Designing a minibinder against a bacterial CHRD domain-containing protein

A glutamine on a short helix stood at the centre of the target site, with hydrophobic side chains beside it and arginine-rich loops nearby. The target was a CHRD domain-containing protein from Pseudomonadota, possibly a single domain of it, and the binder was a three-helix protein of 64 residues. All structures and changes in binding described here were computed, not measured.

Target sequence: MYFWGKAPLPMRNSLLALALVANAFLGTPSASAADDDIIFRAVISDEDQSIPTESMGKGMAEVRLERATLKLSWKVTFQDLTSPPTIAGLYGPENVGGNAGQVVDLAPNGVIKSPLEGSAILSDGVFQYLITGRVYVNIHTTKYKDGELRGQLRRARK

Starting binder: MTELEKFKESQKKFIERIDKYPDLDIDNDEEYLKFSKEFEKFYDFGSPEDKKEINDFVKKLIRQ

Modelled complex:
């Protein structure tokens, strides 16, 4: 019987084959699928806003794209907002200094708290904008309805 | 080689470049600046059929 499909078997987080007996390296390689993902990061601040704010707020976004599925997952942290957040999203296509439409809602349940985590499947258009550096993160607040913290996503090291 | 085919080759080279050099300062990269102008022309203002061809090409490229 082929439990976990050892030798030619593809199991999700372990491809352990019959070599398990002699495998002193039975410790699992934990990064198999994650090694293929494309990572993007942004520092989010007022500097990237088209109309500068007087915000001292800051944050960071890490966005991970699965190549096979175009599944996007994110973790966004932020602090020191001047007023309650109202919208958090990904926007594009745009370079630094311009404004674009929302392409992903980062808080579809309406709860915007740091850390903000979630996932979605990208459309082809959003994928194209992301892979070419034309997507940015923006956090809107009651004081800054057009956005308080913004950062352009750039491909980063894992 | 058609103009669309030249653009797809340009996009392939750009993707390979950013994959090879993950610390690349894209905002000051001459190849990115050239590619960005072509991308606007061929994708942003492209026909739906051309966009589909470009999308299929890039998906194949990143999935290998």
């Amino acid at each position: 019987m082929y439990f976990w499909g050892k030798a030619p078997l593809p199991m999700r987080n372990s491809l352990l084959a019959l070599a398990l007996v002699a495998n002193a390296f039975l410790g699992t390689p934990s990064a198999s699928a994650a090694d293929d993902d494309i990572i993007f990061r942004a520092v989010i601040s007022d500097e990237d806003q088209s109309i500068p704010t007087e915000s001292m707020g800051k944050g960071m976004a890490e966005v991970r794209l699965e190549r096979a599925t175009l599944k996007l997952s994110w973790k966004v942290t932020f602090q020191d907002l001047t007023s309650p957040p109202t919208i958090a999203g990904l926007y594009g296509p745009e370079n630094v200094g311009g404004n674009a439409g929302q392409v992903v809602d980062l808080a579809p349940n309406g709860v915007i708290k740091s850390p903000l985590e979630g996932s979605a499947i990208l459309s082809d258009g959003v994928f194209q904008y992301l892979i070419t550096g034309r997507v940015y993160v923006n956090i809107h607040t009651t004081k800054y309805k057009d956005g308080e913290l913004r950062g352009q996503l750039r491909r980063a090291r894992k | 080689m058609t103009e669309l085919e030249k653009f797809k080759e340009s996009q392939k080279k750009f993707i390979e470049r950013i994959d090879k050099y993950p610390d690349l300062d894209i905002d000051n990269d001459e190849e990115y600046l050239k590619f960005s102008k072509e991308f606007e022309k061929f994708y942003d203002f492209g026909s739906p059929e051309d966009k589909k061809e470009i999308n299929d090409f890039v998906k194949k490229l990143i999935r290998q």

That glutamine, target Gln128, was surrounded by binder Gln11, Phe39, Tyr43 and Asn55. Farther out, binder aspartates paired with target Arg134, Arg154, Arg155 and Arg157. Each variant carried a single replacement and was compared with the working design, meaning the best so far, initially the starting binder.

N55D, in helix 3, was computed to be negative for binding. Like the asparagine, Asp55 lay against target Asp124 and hydrogen-bonded to Gln128, but it brought a negative charge close to that of Asp124. With shape and contacts preserved, repulsion was the likely cost.

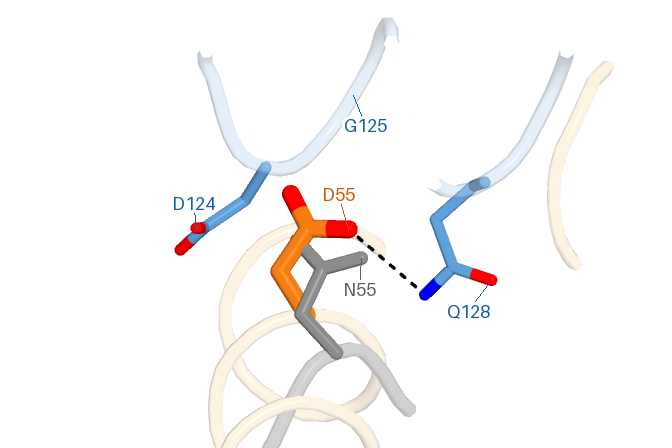
N55D with target Asp124, Gly125 and Gln128, showing the old side chain in gray, the new one in orange and target residues in blue. Each close-up shows one of several predicted models, with close polar atoms joined by dashes; some don't hold up in repeat predictions, and the text doesn't count them.

Predicted binding for R63K, at the end of helix 3, was weaker than for the working design. Arg63 had hydrogen-bonded to the backbone of target Arg67 and Ala68 and rested against Ala68, whereas lysine only grazed Ala68. The charge was unchanged, which suggested that arginine's branched, hydrogen-donating tip was what mattered.

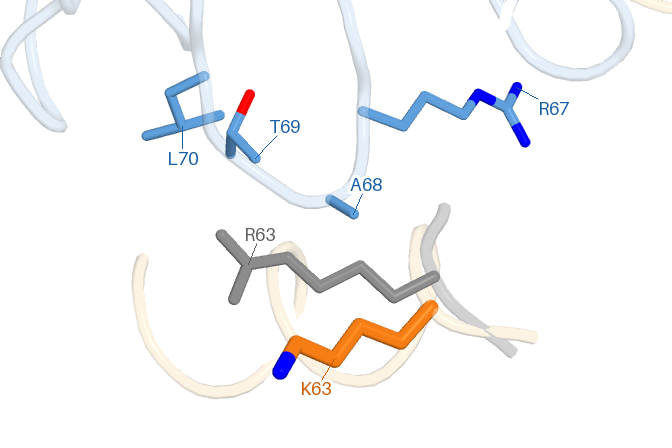
R63K beside target Arg67, Ala68, Thr69 and Leu70.

For I54V, in helix 3, the computed verdict was strongly detrimental. Both side chains made only glancing contact with target Gln128, so direct contacts did not explain the loss. Elsewhere, Gln128 lost its hydrogen bond with binder Gln11 and its packing with Tyr43, and target Arg134 switched its salt bridge from binder Asp44 to Glu40. The smaller valine may have disturbed how the binder's helices fitted together.

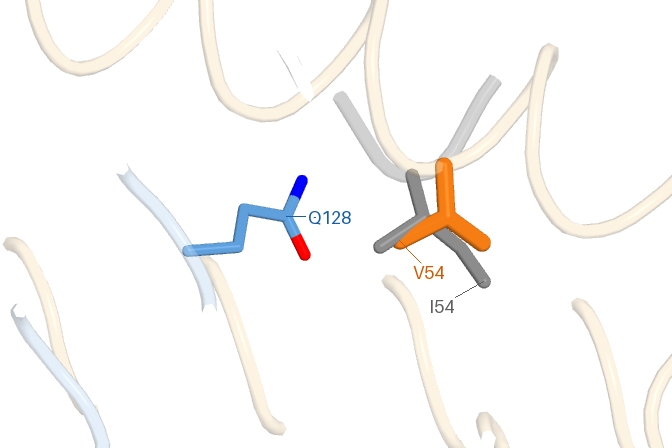
I54V near target Gln128.

F39M, in helix 2, was modelled as strongly negative for binding. Phe39 had lain across target Gln128, Tyr129 and Thr132, and with methionine the binder could not be placed reliably on the target. A flexible chain probably could not supply the broad, rigid surface of the ring.

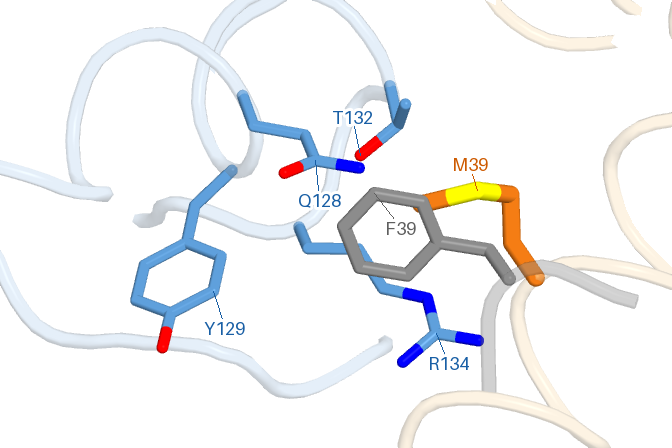
F39M with target Gln128, Tyr129, Thr132 and Arg134.

The R63A variant was expected to bind less strongly than the working design. Alanine merely brushed target Arg67, and the hydrogen bonds to the target backbone were gone. Lysine had lost them too, strengthening the inference that those bonds made arginine useful here.

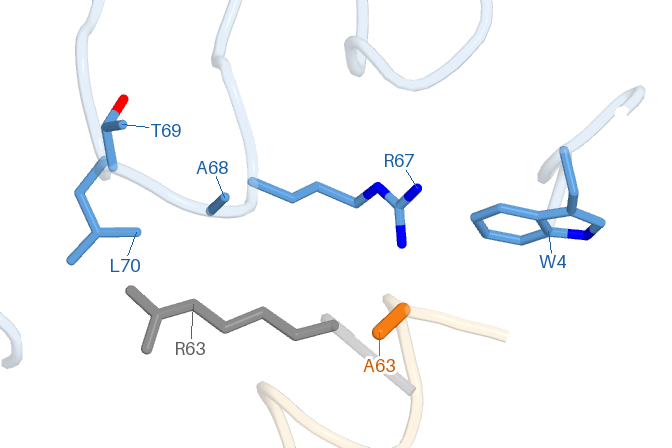
R63A with target Trp4, Arg67, Ala68, Thr69 and Leu70.

The prediction for I62M, in helix 3, was detrimental. Ile62 had sat against target Arg67 and Phe127, but methionine reached target Ile38 instead, and the binder shifted. Binder Phe14 gained contact with target Thr132, while binder Arg63 lost its hold on Ala68. The compact, branched isoleucine seemed better at seating this end of the helix.

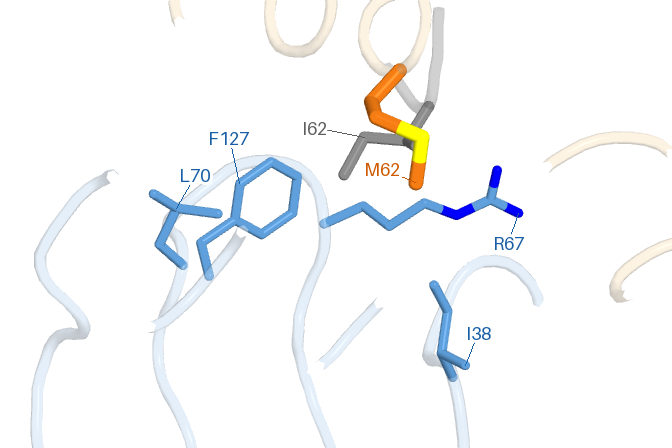
I62M among target Ile38, Arg67, Leu70 and Phe127.

Computed against the working design, E40Y in helix 2 came out negative for binding. Glu40 had no consistent partner on the target, and tyrosine only skimmed target Arg134. The contacts left this result unexplained.

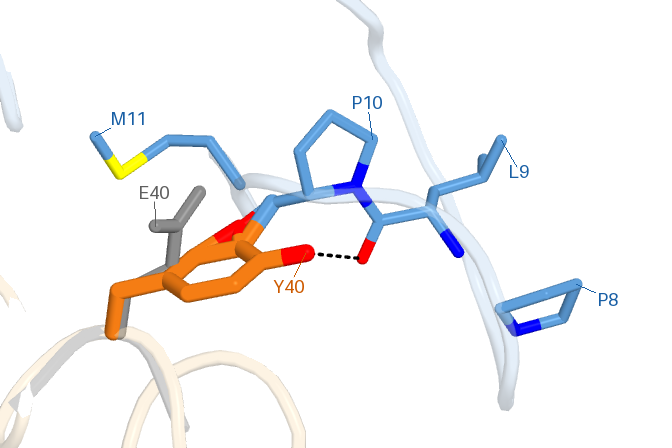
E40Y with target Pro8, Leu9, Pro10 and Met11, the old binder superimposed on the new pose.

Modelled binding for N55Y fell below that of the working design. Tyrosine spread over target Asp124, Gly125 and Gln128, and hydrogen-bonded to Tyr129 instead of Gln128. Among other changes, target Arg134 gained hydrogen bonds with binder Ser36 but lost its salt bridge with Asp44. Taken with N55D, this suggested that the position suited a small, neutral polar side chain.

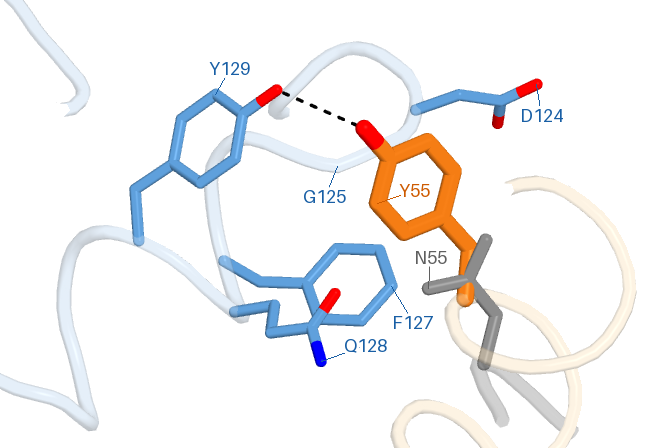
N55Y with target Asp124, Gly125, Phe127, Gln128 and Tyr129.

I18F, in helix 1, was predicted to be inconsequential. Isoleucine had scarcely reached target Ile131 and Arg155, whereas Phe18 pressed against both and against Ile38, and its backbone hydrogen-bonded to Arg155. Binder Phe14 also gained packing, but binder Asp19 lost its salt bridge with Arg155. Gains and losses may have cancelled, and the starting binder remained the working design.

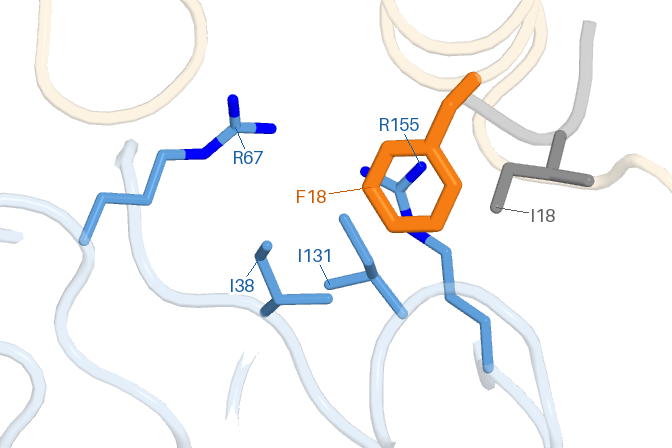
I18F among target Ile38, Arg67, Ile131 and Arg155.

The computed effect of Y32R, in helix 2, was negative for binding. Tyrosine's hydrogen bond to the backbone of target Thr132 gave way to one between arginine and target Asn95. This was apparently a poor exchange, perhaps also because it added positive charge near an arginine-rich surface.

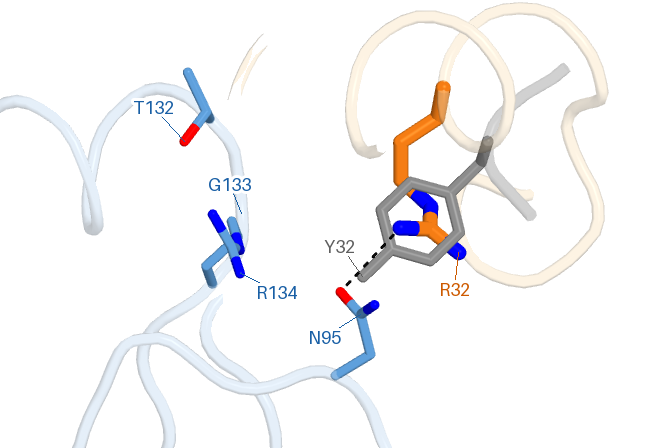
Y32R with target Asn95, Thr132, Gly133 and Arg134.

Predicted binding for Q11Y, in helix 1, was far stronger than for the working design. Tyrosine kept the hydrogen bond that glutamine had made to target Gln128 and added packing against Gln128 and Thr132. Binder Phe14 also settled against Thr132. The gain plausibly came from adding a ring's surface without giving up the polar contact. This variant became the working design.

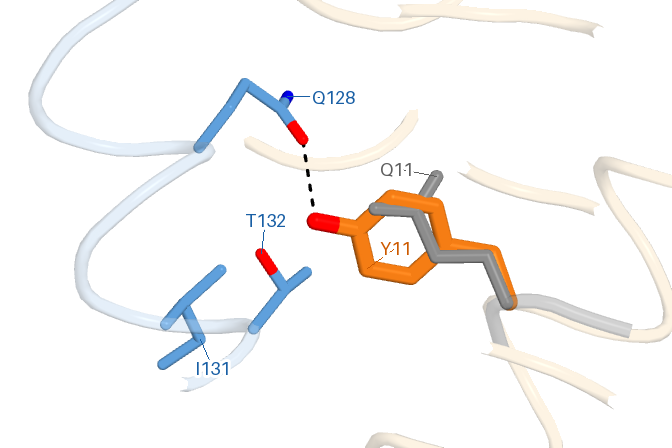
Q11Y beside target Gln128, Ile131 and Thr132.

For Y11T, the modelled verdict was strongly detrimental. Threonine made no lasting contact with the target, losing both the hydrogen bond to Gln128 and the packing on Gln128 and Thr132. Although it also carried a hydroxyl, it was probably too short to span the gap. Tyr11 was kept.

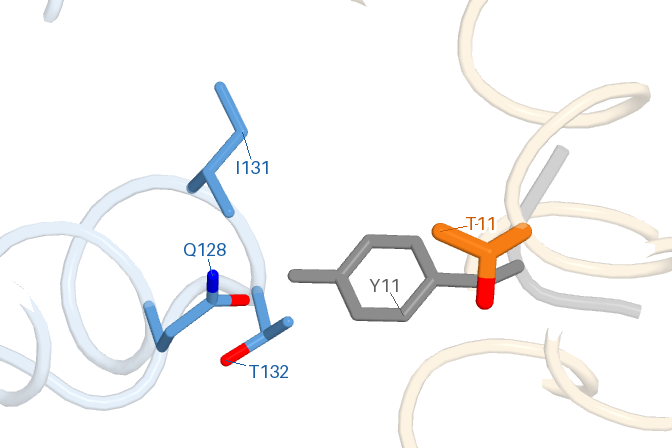
Y11T beside target Gln128, Ile131 and Thr132.

D23V, in the loop after helix 1, was computed to be negative for binding. Asp23 had lain against target Arg157 in a salt bridge, while valine made only faint contact with Arg155 and Arg157. New contacts elsewhere, including a hydrogen bond from binder Tyr43 to target Gln128, apparently did not repay the lost charge pair and the lost packing of binder Phe35 against Thr132.

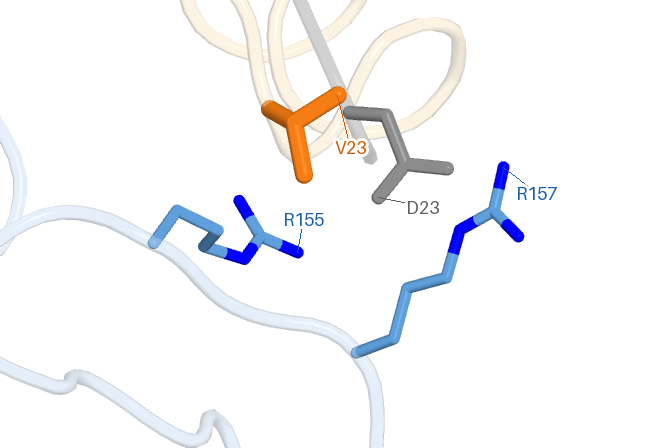
D23V near target Arg155 and Arg157.

Expected binding strength for Y43K, in helix 2, was lower than for the working design. Tyrosine had leaned on target Gln128, but lysine met target Pro93 instead. Target Arg134 traded binder Asp44 for Glu40, and binder Arg63 lost its bond to the Arg67 backbone. Removing a ring from around Gln128 was a plausible cause, though these other shifts may have contributed.

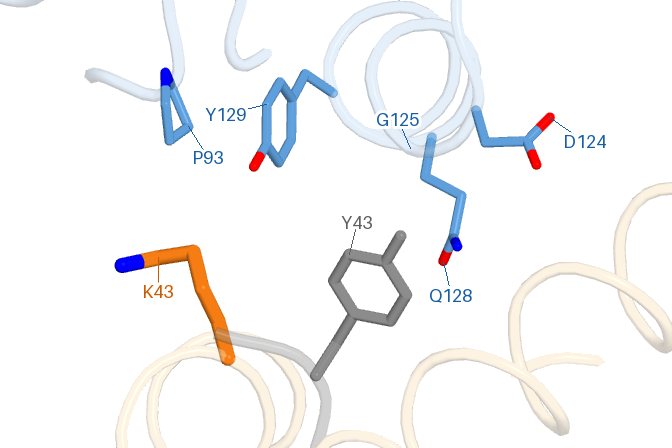
Y43K with target Pro93, Asp124, Gly125, Gln128 and Tyr129.

The computed verdict on F14K, in helix 1, was inconsequential. Phenylalanine had covered target Ile131 and Thr132. Lysine retained only Thr132, but binder Ile15 took up contact with Ile131. Other contacts came and went, and the salt bridge from binder Asp27 to target Arg154 was among those lost. The position seemed tolerant, and the working design kept Phe14.

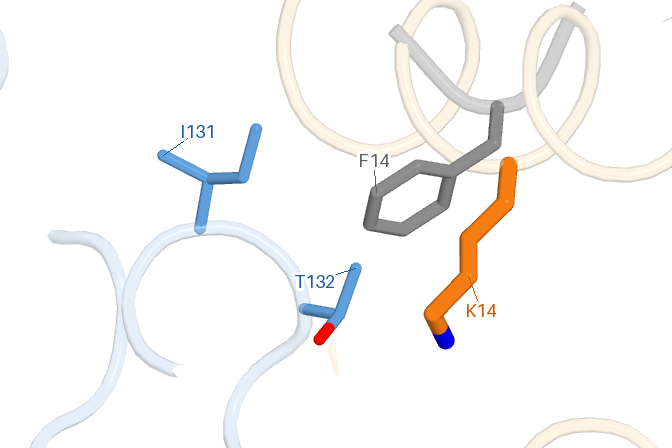
F14K beside target Ile131 and Thr132.

Modelled against the working design, I18T was positive for binding. Where isoleucine had hardly met target Ile131 and Arg155, threonine rested against Arg155 and hydrogen-bonded to it. Binder Ile15, Phe39 and Lys59 also gained contact with target Ile131, Arg134 and Leu70, respectively. Since the bulkier phenylalanine had brought no gain earlier, a small polar partner seemed to suit this arginine, especially as the salt bridge from binder Asp19 survived. Thr18 joined Tyr11 in the working design.

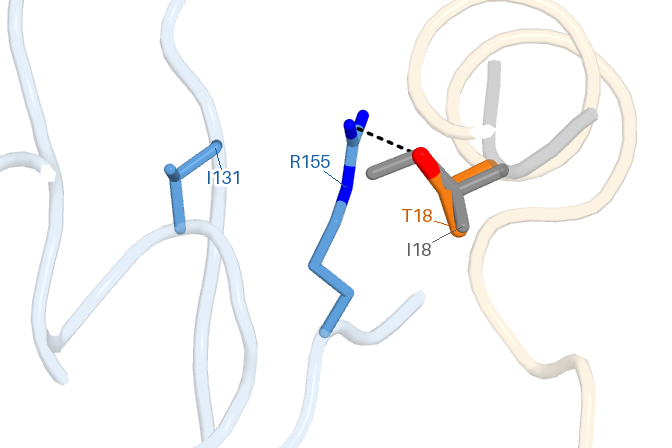
I18T beside target Ile131 and Arg155.

Predicted binding for D27A, in the loop after helix 1, was far weaker than for the working design. Alanine touched target Asn95 but could not replace the salt bridge with Arg154. Binder Phe14 and Ile15 also lost their packing against target Ile131, as did Thr18 against Arg155. F14K had lost the same bridge at no clear cost, so the wider loosening of helix 1 may have accounted for the size of this drop.

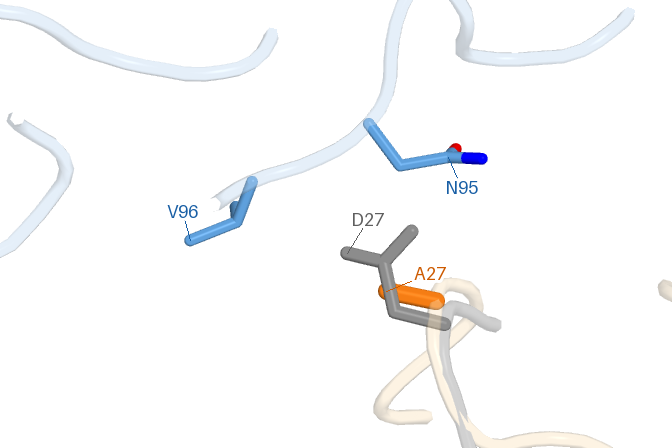
D27A with target Asn95 and Val96, the old binder superimposed on the new pose.

The best design overall carried Q11Y and I18T. It was predicted to bind far better than the starting binder, and its interface was modelled with confidence.

Final binder: MTELEKFKESYKKFIERTDKYPDLDIDNDEEYLKFSKEFEKFYDFGSPEDKKEINDFVKKLIRQ

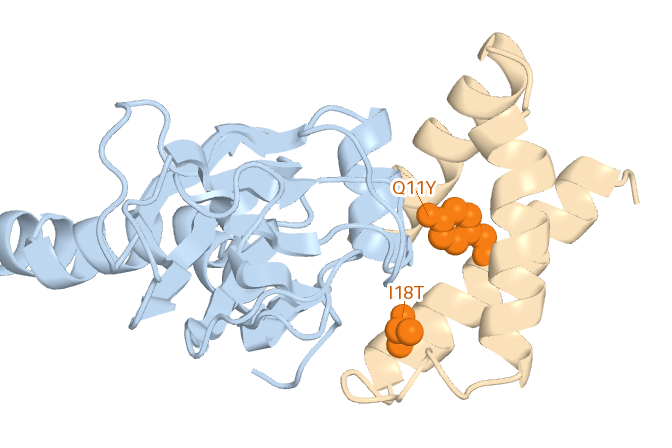
The final complex, with the target in pale blue, the binder in pale orange and the side chains changed by Q11Y and I18T as orange spheres.

At the centre of the site, the predictions favored aromatic side chains around target Gln128 and Thr132. Binder position 11 did best with tyrosine, which could both pack and hydrogen-bond, supported by Phe39, Tyr43 and the bond from Tyr32 to the target backbone. Toward the target's arginines they favored acidic or small polar partners: Asp23 for Arg157, Asp27 for Arg154 and Thr18 for Arg155. Binder Asp19 and Asp44 also formed salt bridges, though neither was varied.

Along binder helix 3, the predictions favored neutral Asn55 beside target Asp124, isoleucine at positions 54 and 62, and Arg63 bonded to the target backbone. They argued against placing an acid next to Asp124, exchanging the rings at positions 11, 32, 39 and 43 for short or flexible side chains, removing the charge at 23 or 27, or trimming Ile54 merely because it made little contact with the target.